# Nanobody swaps against the transcriptional activator HlyU

Target, HlyU from Pseudomonadota: MSLFSSIKSIFSSAPSSPKEPEILPSEEYQGFTITPAPIQEDGGYRVNGLITKGDRQHDFIRADMLPSSDSCGVEMVRKAKQMIDQQGDGIF

Starting nanobody, numbered sequentially along the chain: QVQLQESGGGLVQPGGSLRLSCAASGTGARLWFMGWYRQAPGKERELVASIFGLGYTYYAESVEGRFTISRDNVKNTLYLQMNSLKPEDTAMYYCRDRLRGSWGQGTQVTVSS

Backbone model:
């Protein structure tokens, strides 16, 4: 029984046991790159991804759960575009 | 284009430790979506650990609690700390930029008594 195992579980994951994020194709929008990365969890897929521009990054993490990785990807992109429309570079 | 170079592999006894490094270079090299993979003889390459965004990490069950992925964004270097090594961990280990699909050339880890 390893002390490192207990510590890593606490620091590296949510209360559930999430799977590795799926990396879906990126989309360019107004100079930003939107990369969906849904995480399979109990009960579906969590909306998750990354918005980048140059060296800057914004972790797009939501509690929303959807039944498929593709639906999570579509939703992440839609919300990311709304945020970019409203805040521009202020999202960083 | 991004180049990835692994180092730190070698021969180690069961229960030992190794720290692998992966230096990333080239235009636009970033450590946003990175992973360590391994391929044992006669087996398919498998994901061992990944890190993305500001520090979300994932570990395969076979290594959880023994391996730690980390990165240094100033040095553009990805690490894999491997503790409590077992003969089953013997494999070629590869660093991957998961966003671009780029692979390093690999570093051999051999755990034998």
């Amino acid at each position: 029984m390893s002390l490192f195992s207990s510590i890593k579980s606490i620091f590296s994951s949510a209360p559930s046991s999430p799977k590795e994020p799926e990396i879906l194709p990126s989309e360019e929008y107004q100079g930003f790159t939107i990369t969906p990365a849904p995480i399979q969890e109990d009960g579906g897929y969590r909306v998750n991804g990354l918005i980048t521009k140059g060296d800057r990054q914004h972790d797009f993490i939501r509690a929303d759960m959807l039944p498929s990785s593709d639906s999570c990807g579509v939703e992440m992109v839609r919300k990311a575009k709304q945020m970019i429309d409203q805040q521009g570079d202020g999202i960083f | 284009q991004v180049q990835l170079q692994e180092s730190g592999g070698g021969l180690v006894q069961p229960g030992g430790s190794l720290r692998l490094s992966c230096a990333a270079s080239g235009t636009g090299a970033r450590l946003w979506f990175m992973g360590w993979y391994r391929q044992a003889p006669g087996k398919e390459r498998e994901l061992v650990a990944s890190i993305f965004g500001l520090g979300y990490t994932y570990y395969a069950e076979s290594v959880e609690g023994r391996f730690t992925i980390s990165r240094d964004n100033v040095k553009n270097t990805l690490y894999l700390q491997m503790n409590s090594l077992k003969p089953e961990d013997t494999a070629m280990y590869y660093c991957r930029d998961r966003l671009r699909g780029s692979w390093g050339q690999g570093t051999q880890v051999t755990v034998s008594s």

All structures and outcomes below came from computational prediction, and real binding may differ.

## Round 1: R30D, W32H, G53K

With R30D, W32H and G53K introduced, the predicted verdict was impaired binding. In the starting binder's CDR1, Arg30 had formed a salt bridge with target Asp55, while Trp32 lay against target Leu50, Thr52, Asp55 and Gln57. In CDR2, the Gly53 backbone had hydrogen-bonded to target Gln57.

The variant could not be placed reliably. An aspartate facing target Asp55 may have been repelled, though the other swaps could also be responsible. The starting design remained the current lead.

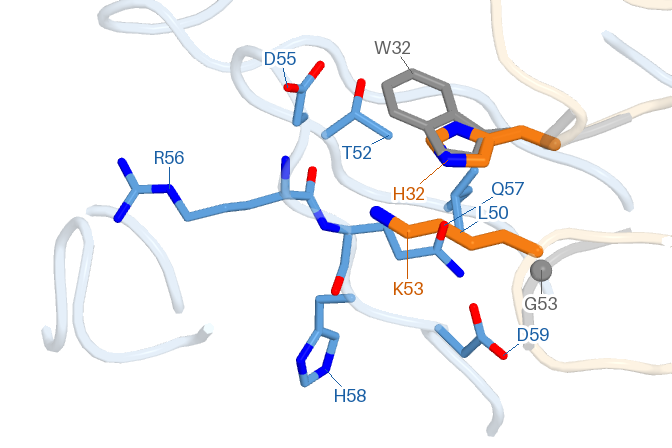
W32H and G53K overlaid on the earlier pose near target Leu50, Asp55 and Gln57, with old side chains gray, new ones orange and target residues blue. Here and below, any dashes link polar atoms that lie close in one sampled model; the text counts only contacts that most of the models share.

## Round 2: F52Y, L54I, Y58F

F52Y, L54I and Y58F, all in CDR2, left the nanobody about an equally good binder in the prediction. Binder Tyr52 kept the contact with target Pro21 but lost Asn48. Binder Ile54 retained the backbone hydrogen bond to target Asp59 but no longer rested on Gln57.

Binder Phe58 lay against target Lys19 and Glu20 as the tyrosine had, suggesting that the hydroxyl mattered little. Binder Ser50 gained a hydrogen bond to target Glu20, perhaps offsetting the losses. The swaps were not kept.

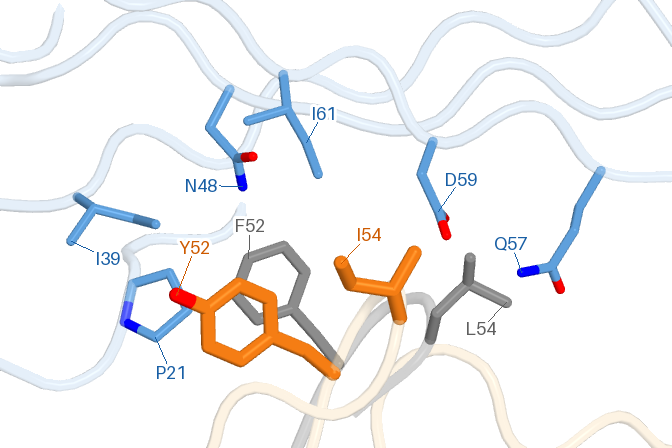
F52Y and L54I with target Pro21, Asn48, Gln57 and Asp59.

## Round 3: F33Y, Y56R, Y58R

The F33Y, Y56R, Y58R variant's predicted affinity was far higher than the current lead's, and its pose shifted. Binder Phe33, in CDR1, had sat against target Ile23, Thr35, Ala37 and Leu50. The tyrosine instead lay on target Pro21 and Ile23, hydrogen-bonding to Glu20 and the Pro21 backbone.

Binder position 56 traded contact with target Pro21 and Ile39 for a hydrogen bond to Asn48 and packing against Ile61. Binder Arg58 added a salt bridge to target Glu20 and a hydrogen bond to the Pro18 backbone. Binder Ser50 also bonded to target Glu20, and binder Leu99 reached target Ile23.

Surrounding the target's acidic Glu20 with donors and positive charge plausibly outweighed the losses, which included binder Trp32's hydrogen bond to target Gln57. No swap could be credited alone, and all three entered the current lead.

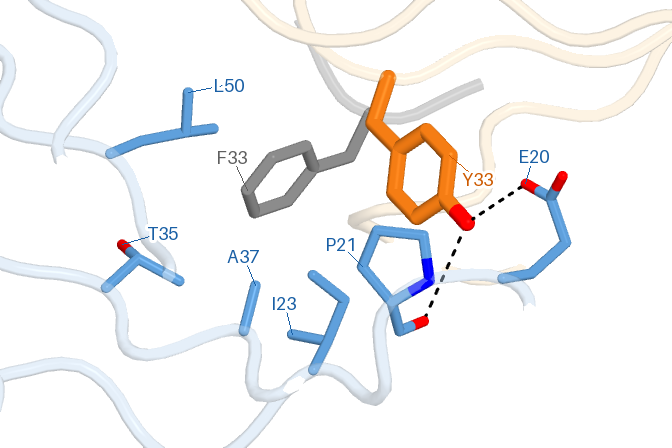
F33Y among target Glu20, Pro21, Ile23, Thr35, Ala37 and Leu50.

## Round 4: Y33W, G53A, L54I

Y33W, G53A and L54I were worth a look because together they greatly impaired predicted binding. No dependable pose emerged. Tryptophan lacks the hydroxyl that binder Tyr33 could offer target Glu20. Alanine added a methyl group where binder Gly53 only grazed target Leu50, Gln57 and Asp59, which may have disturbed the neighbouring backbone bonds from binder position 54. The current lead stood.

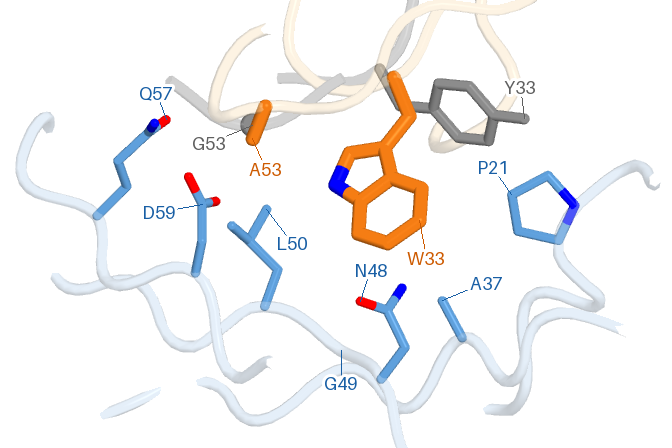
Y33W and G53A near target Pro21, Leu50, Gln57 and Asp59.

## Round 5: R30K, G53H, R58P

For R30K, G53H and R58P, the computed change in binding was a large decrease. Binder Arg30 only brushed the target in the current lead, so lysine seemed a mild change. Proline at binder position 58, however, could supply neither the salt bridge to target Glu20 nor the side-chain bond to the Pro18 backbone, and histidine added bulk at binder position 53. The variant lacked a credible pose and was dropped.

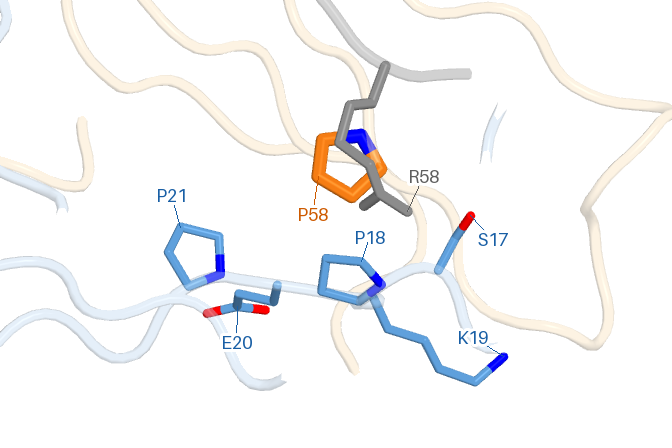
R58P beside target Pro18, Lys19 and Glu20.

## Round 6: Y33Q, F52L, R56F

Carrying Y33Q, F52L and R56F, the binder was expected to attach far less firmly, and its placement was uncertain. Binder Phe52 had covered target Pro21, Ala37, Asn48 and Leu50, a patch that leucine might fill less well. Glutamine removed the ring that binder Tyr33 laid on target Pro21 and Ile23, while phenylalanine could not replace binder Arg56's hydrogen bond to target Asn48. Nothing was carried forward.

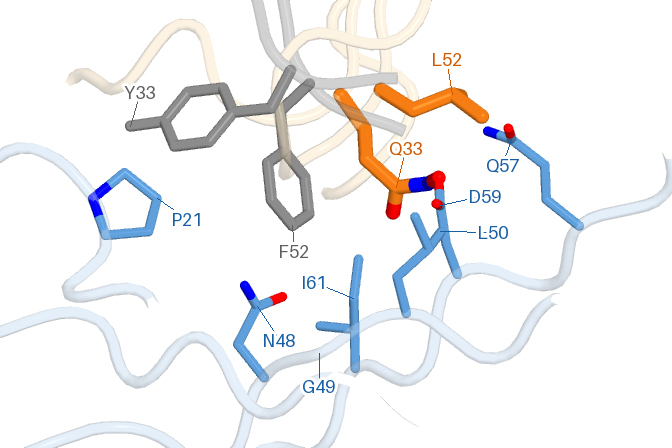
F52L and Y33Q near target Pro21, Asn48 and Leu50.

## Round 7: Y33F, R56N, R58Y

Once Y33F, R56N and R58Y were introduced, the modelled verdict was a large impairment. The pose shifted and much of the starting interface returned: binder Phe33 lay on target Ile23, Thr35, Ala37 and Leu50, and binder Tyr58 on target Lys19 and Glu20. The shorter binder Asn56 only skimmed target Asp59.

Binder Trp32 recovered its hydrogen bond to target Gln57, but binder positions 33, 50 and 58 all lost their polar bonds to target Glu20. This near reversal of round 3 supported the importance of that polar network. The current lead was retained.

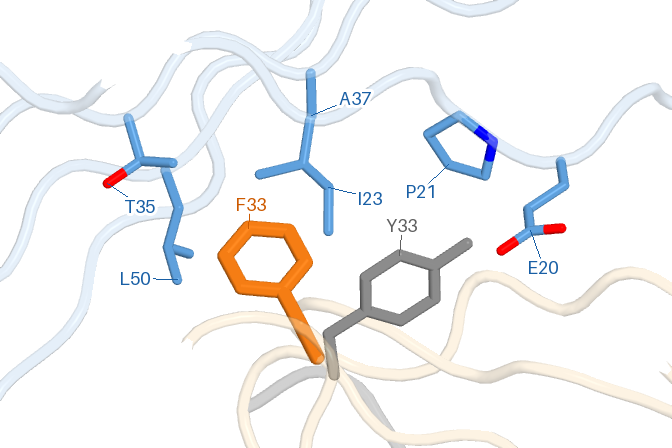
Y33F with target Glu20, Pro21, Ile23, Thr35, Ala37 and Leu50.

## Round 8: R30K, G53S, R56H

R30K, G53S and R56H left the nanobody a much weaker predicted binder, without a trustworthy pose. Histidine is shorter than binder Arg56 and mostly uncharged, so it may have failed to reach target Asn48 and Ile61. Even a small serine might have crowded binder position 53. The swaps were discarded.

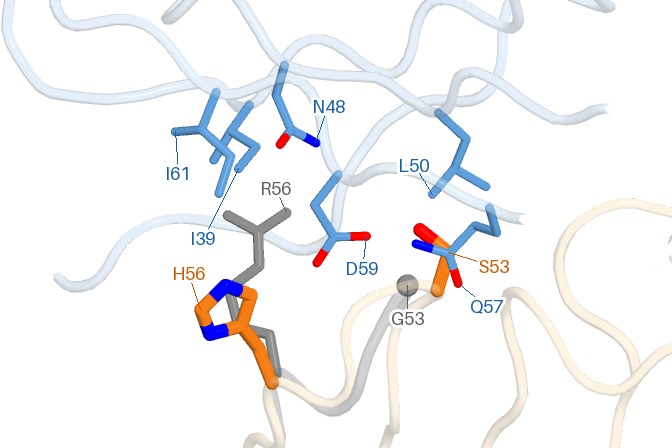
R56H and G53S superimposed on the earlier pose near target Asn48, Gln57, Asp59 and Ile61.

## Round 9: Y33M, G53K, R98K

With Y33M, G53K and R98K, the computed affinity was far below the current lead's. Lysine preserved the charge that binder Arg98, in CDR3, had paired with target Glu20. Methionine, though, could not reproduce binder Tyr33's hydrogen bonds, and a long chain replaced binder Gly53. With no reliable pose, the cause stayed unresolved and the variant was set aside.

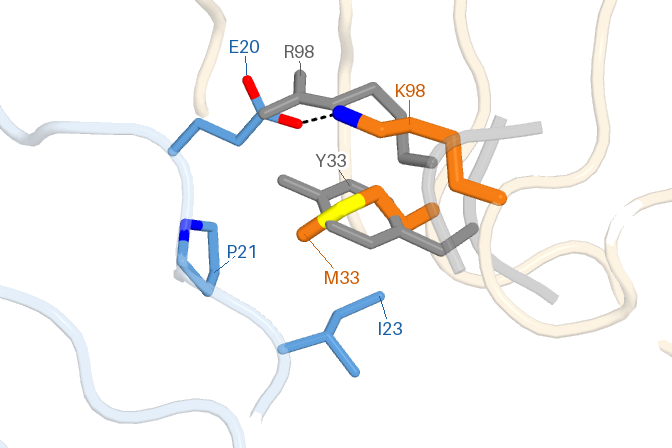
Y33M and R98K near target Glu20, Pro21 and Ile23.

## Round 10: S50R, G53H, L54H

S50R, G53H and L54H merited a look because they sharply reduced modelled binding. Binder Ser50 had hydrogen-bonded to target Glu20. Arginine suits that partner in charge, but may have been too large for a site already shared with binder Tyr33 and Arg58. The histidines changed the CDR2 stretch running along target Gln57 and Asp59. No convincing complex formed, and the current lead stayed.

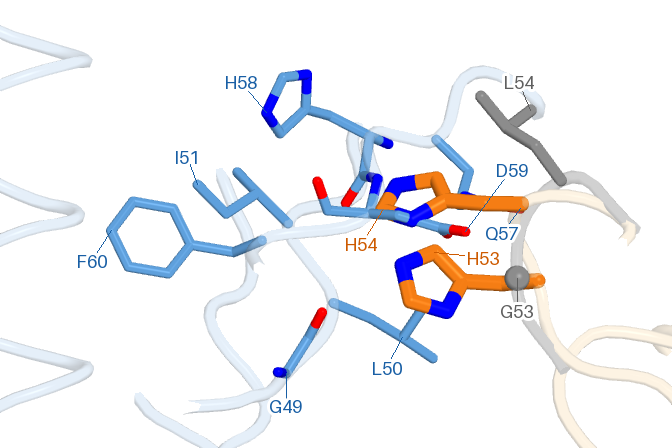
L54H and G53H laid over the earlier pose beside target Leu50, Gln57 and Asp59.

## Round 11: Y33F, G53R, L54I

The predicted change for Y33F, G53R and L54I was a steep drop in binding, with no settled pose. Isoleucine at binder position 54 had been tolerated in round 2, albeit in a different background. Suspicion therefore fell more on the missing hydroxyl at binder position 33, facing target Glu20, and on the bulk replacing binder Gly53. None of the swaps was kept.

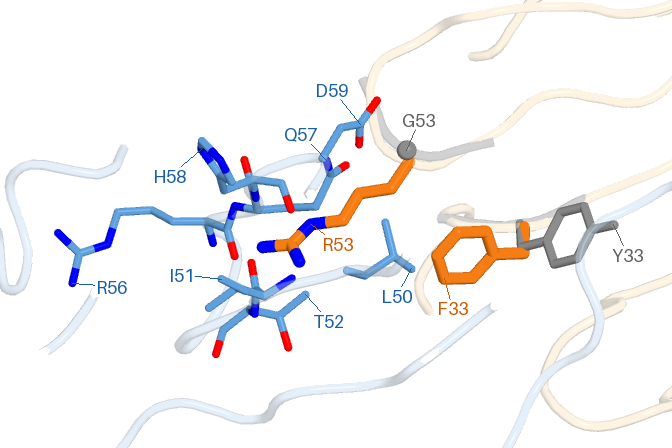
Y33F and G53R placed on the earlier pose, with target Leu50, Gln57 and Asp59.

## Round 12: Y33F, S50R, R58Y

Bearing Y33F, S50R and R58Y, the binder was predicted to attach much less firmly. Each swap altered a binder partner of target Glu20, removing the hydroxyls at positions 33 and 50 and the charge at 58. The new arginine at binder position 50 apparently did not compensate. The pose was unreliable, and the current lead held.

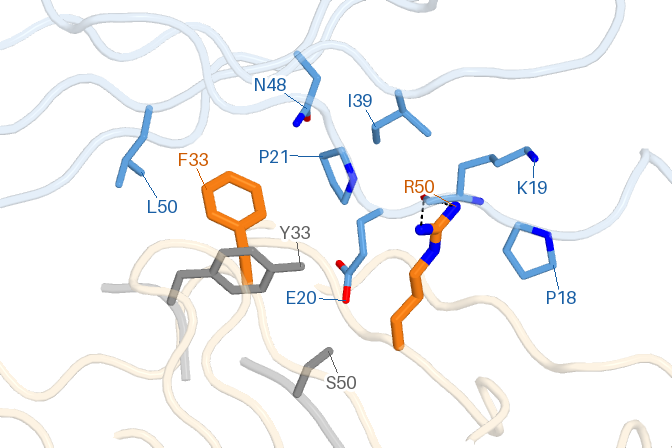
Y33F and S50R near target Lys19, Glu20 and Pro21.

## Round 13: F52I, L54S, L99F

Introducing F52I, L54S and L99F brought a predicted verdict of greatly impaired binding. Isoleucine removed binder Phe52's flat ring, serine shortened the side chain resting on target Gln57 and Asp59, and phenylalanine enlarged binder Leu99, which had touched target Ile23 and Leu50 from CDR3. A poorer fit was plausible, but no firm pose was available to confirm it. The variant was dropped.

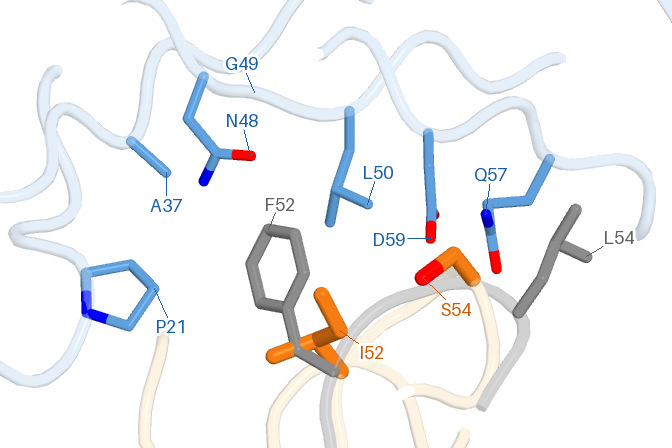
F52I and L54S overlaid on the earlier pose near target Pro21, Ala37, Asn48 and Asp59.

## Round 14: Y33V, L54I, R56W

Y33V, L54I and R56W left a far weaker binder in the model, with its position undetermined. Valine at binder position 33 offered neither a ring for target Pro21 nor a donor for Glu20. Tryptophan put a rigid, neutral ring where the flexible binder Arg56 had reached target Asn48. Either might explain the loss, and the current lead remained.

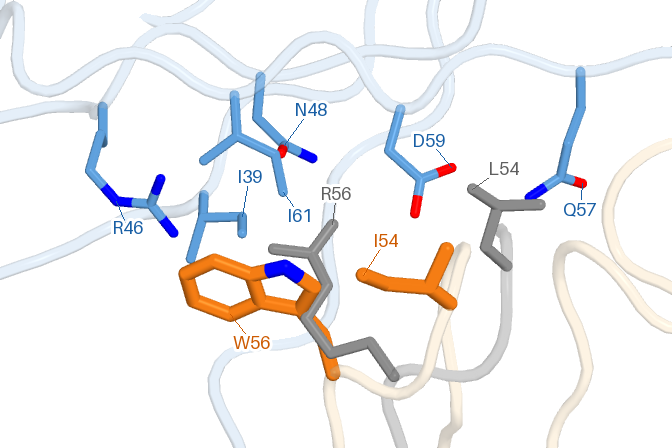
R56W and L54I among target Asn48, Gln57, Asp59 and Ile61.

## Round 15: Y33F, L54A, R56Y

The expected affinity of the Y33F, L54A, R56Y variant was much lower than the current lead's. Binder positions 33 and 56 reverted to their starting residues, while alanine trimmed the side chain lying on target Gln57 and Asp59. Binder Arg58 remained, so it was seemingly insufficient in this company. The variant had no dependable pose and was not kept.

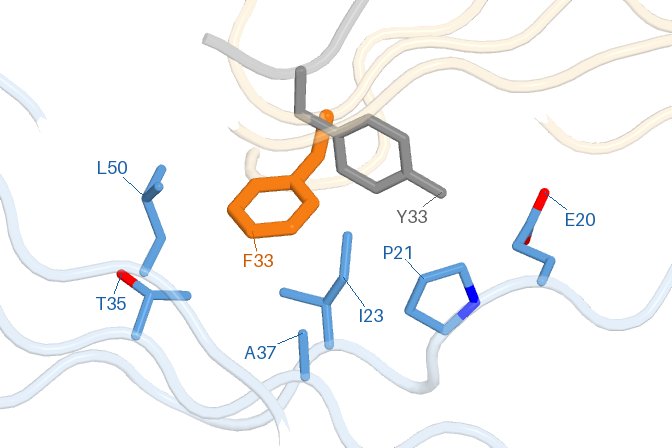
Y33F near target Glu20, Pro21, Ile23 and Leu50.

## Round 16: L54I, R56H, L99I

L54I, R56H and L99I deserved a look because they strongly impaired computed binding. The isoleucines kept hydrophobic character but moved the branch point nearer the backbone. Binder Arg56's link to target Asn48 was the likelier casualty, as every variant replacing that arginine had fared badly, though never with that swap alone. Placement was again uncertain, and the current lead stood.

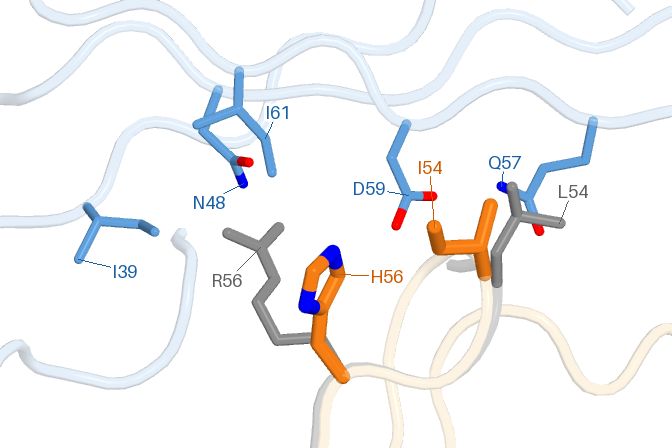
R56H and L54I superimposed on the earlier pose by target Asn48, Asp59 and Ile61.

## Round 17: R30V, F52Y, L99N

For R30V, F52Y and L99N, the modelled change in binding was a large decrease, with no credible pose. Valine replaced the only lightly engaged binder Arg30. Asparagine put a polar amide where binder Leu99 had met the hydrophobic target Ile23 and Leu50. Tyrosine at binder position 52 had been tolerated in round 2, but might fit less well now that the ring also met target Ala37 and Leu50. The swaps were discarded.

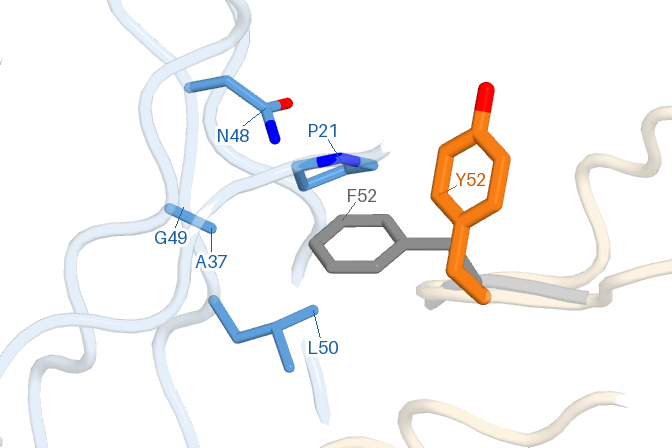
F52Y laid over the earlier pose among target Pro21, Ala37, Asn48 and Leu50.

## Round 18: W32L, L54R, R98N

Carrying W32L, L54R and R98N, the binder was predicted to attach far more firmly. Binder Arg54 kept the backbone hydrogen bond and packing with target Asp59, and hydrogen-bonded to the Gln57 backbone. Its positive charge may have suited the acidic target Asp59.

The other swaps shed contacts. Binder Leu32 still touched target Gln57 but not Thr52 or Asp55, and binder Asn98 gave up the salt bridge to target Glu20, merely grazing Ile23. The contacts therefore did not fully explain the gain. All three swaps joined the current lead.

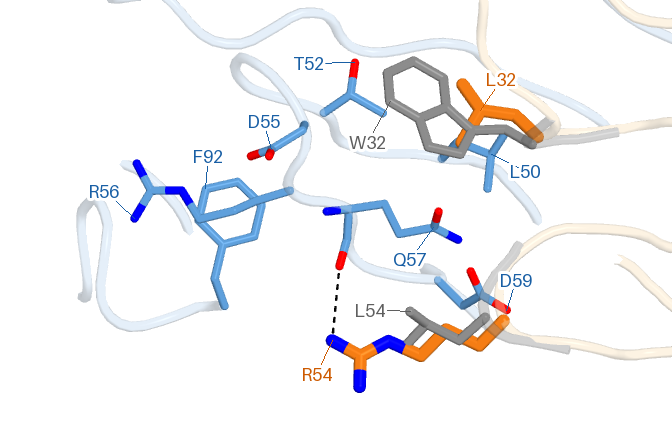
W32L and L54R with target Thr52, Asp55, Gln57 and Asp59.

## Round 19: R30K, F52L, R54Y

With R30K, F52L and R54Y introduced, the computed verdict was a large impairment. In the current lead, binder Arg30 hydrogen-bonded to the target Gly54 backbone and rested on Asp55, which lysine might not reproduce. Tyrosine removed binder Arg54's charge beside target Asp59, and leucine again removed binder Phe52's ring. The variant could not be placed reliably and was dropped.

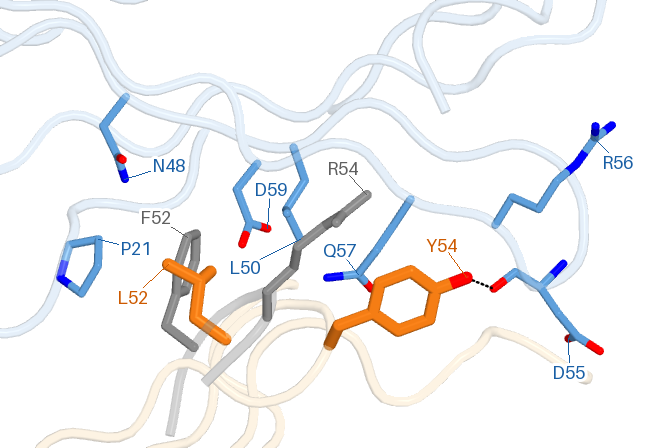
R54Y and F52L near target Pro21, Asn48, Gln57 and Asp59.

## The final design

The best design came from round 18 and carried W32L, F33Y, L54R, Y56R, Y58R and R98N. Its interface was modelled with confidence, and its predicted binding was far better than the starting nanobody's.

Final sequence: QVQLQESGGGLVQPGGSLRLSCAASGTGARLLYMGWYRQAPGKERELVASIFGRGRTRYAESVEGRFTISRDNVKNTLYLQMNSLKPEDTAMYYCRDNLRGSWGQGTQVTVSS

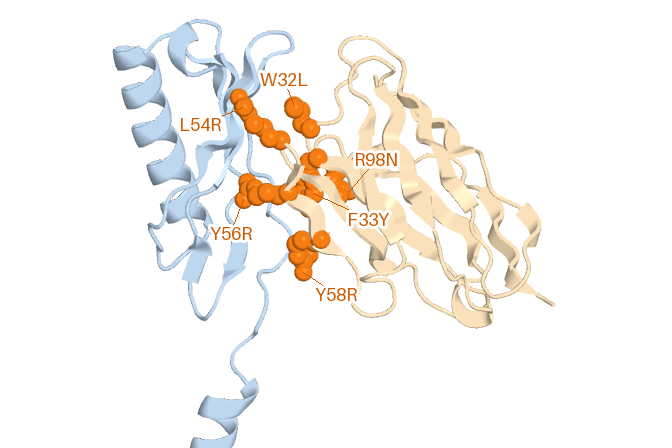
The whole final complex, with the target pale blue, the binder pale orange and side chains differing from the start as orange spheres.

## What HlyU wanted from a binder

The predictions favored polar partners around target Glu20: binder Tyr33 and Ser50 for hydrogen bonds, and Arg58 for a salt bridge and a bond to the target Pro18 backbone. They also favored arginines at binder positions 54 and 56 along the target strand bearing Gln57, Asp59 and Ile61. In the final model, binder Arg56 both hydrogen-bonded to target Asn48 and formed a salt bridge with Asp59.

The favored hydrophobic contacts were binder Phe52 over target Pro21, Ala37 and Leu50, binder Leu99 on target Ile23, and framework Leu47 against target Glu20. Neither the large ring at binder position 32 nor the charge at 98 was required.

The predictions argued against any side chain at binder Gly53, arginine at binder position 50, and replacing binder Tyr33, Arg56 or Arg58. Because swaps always came in groups, each of these preferences remained an inference.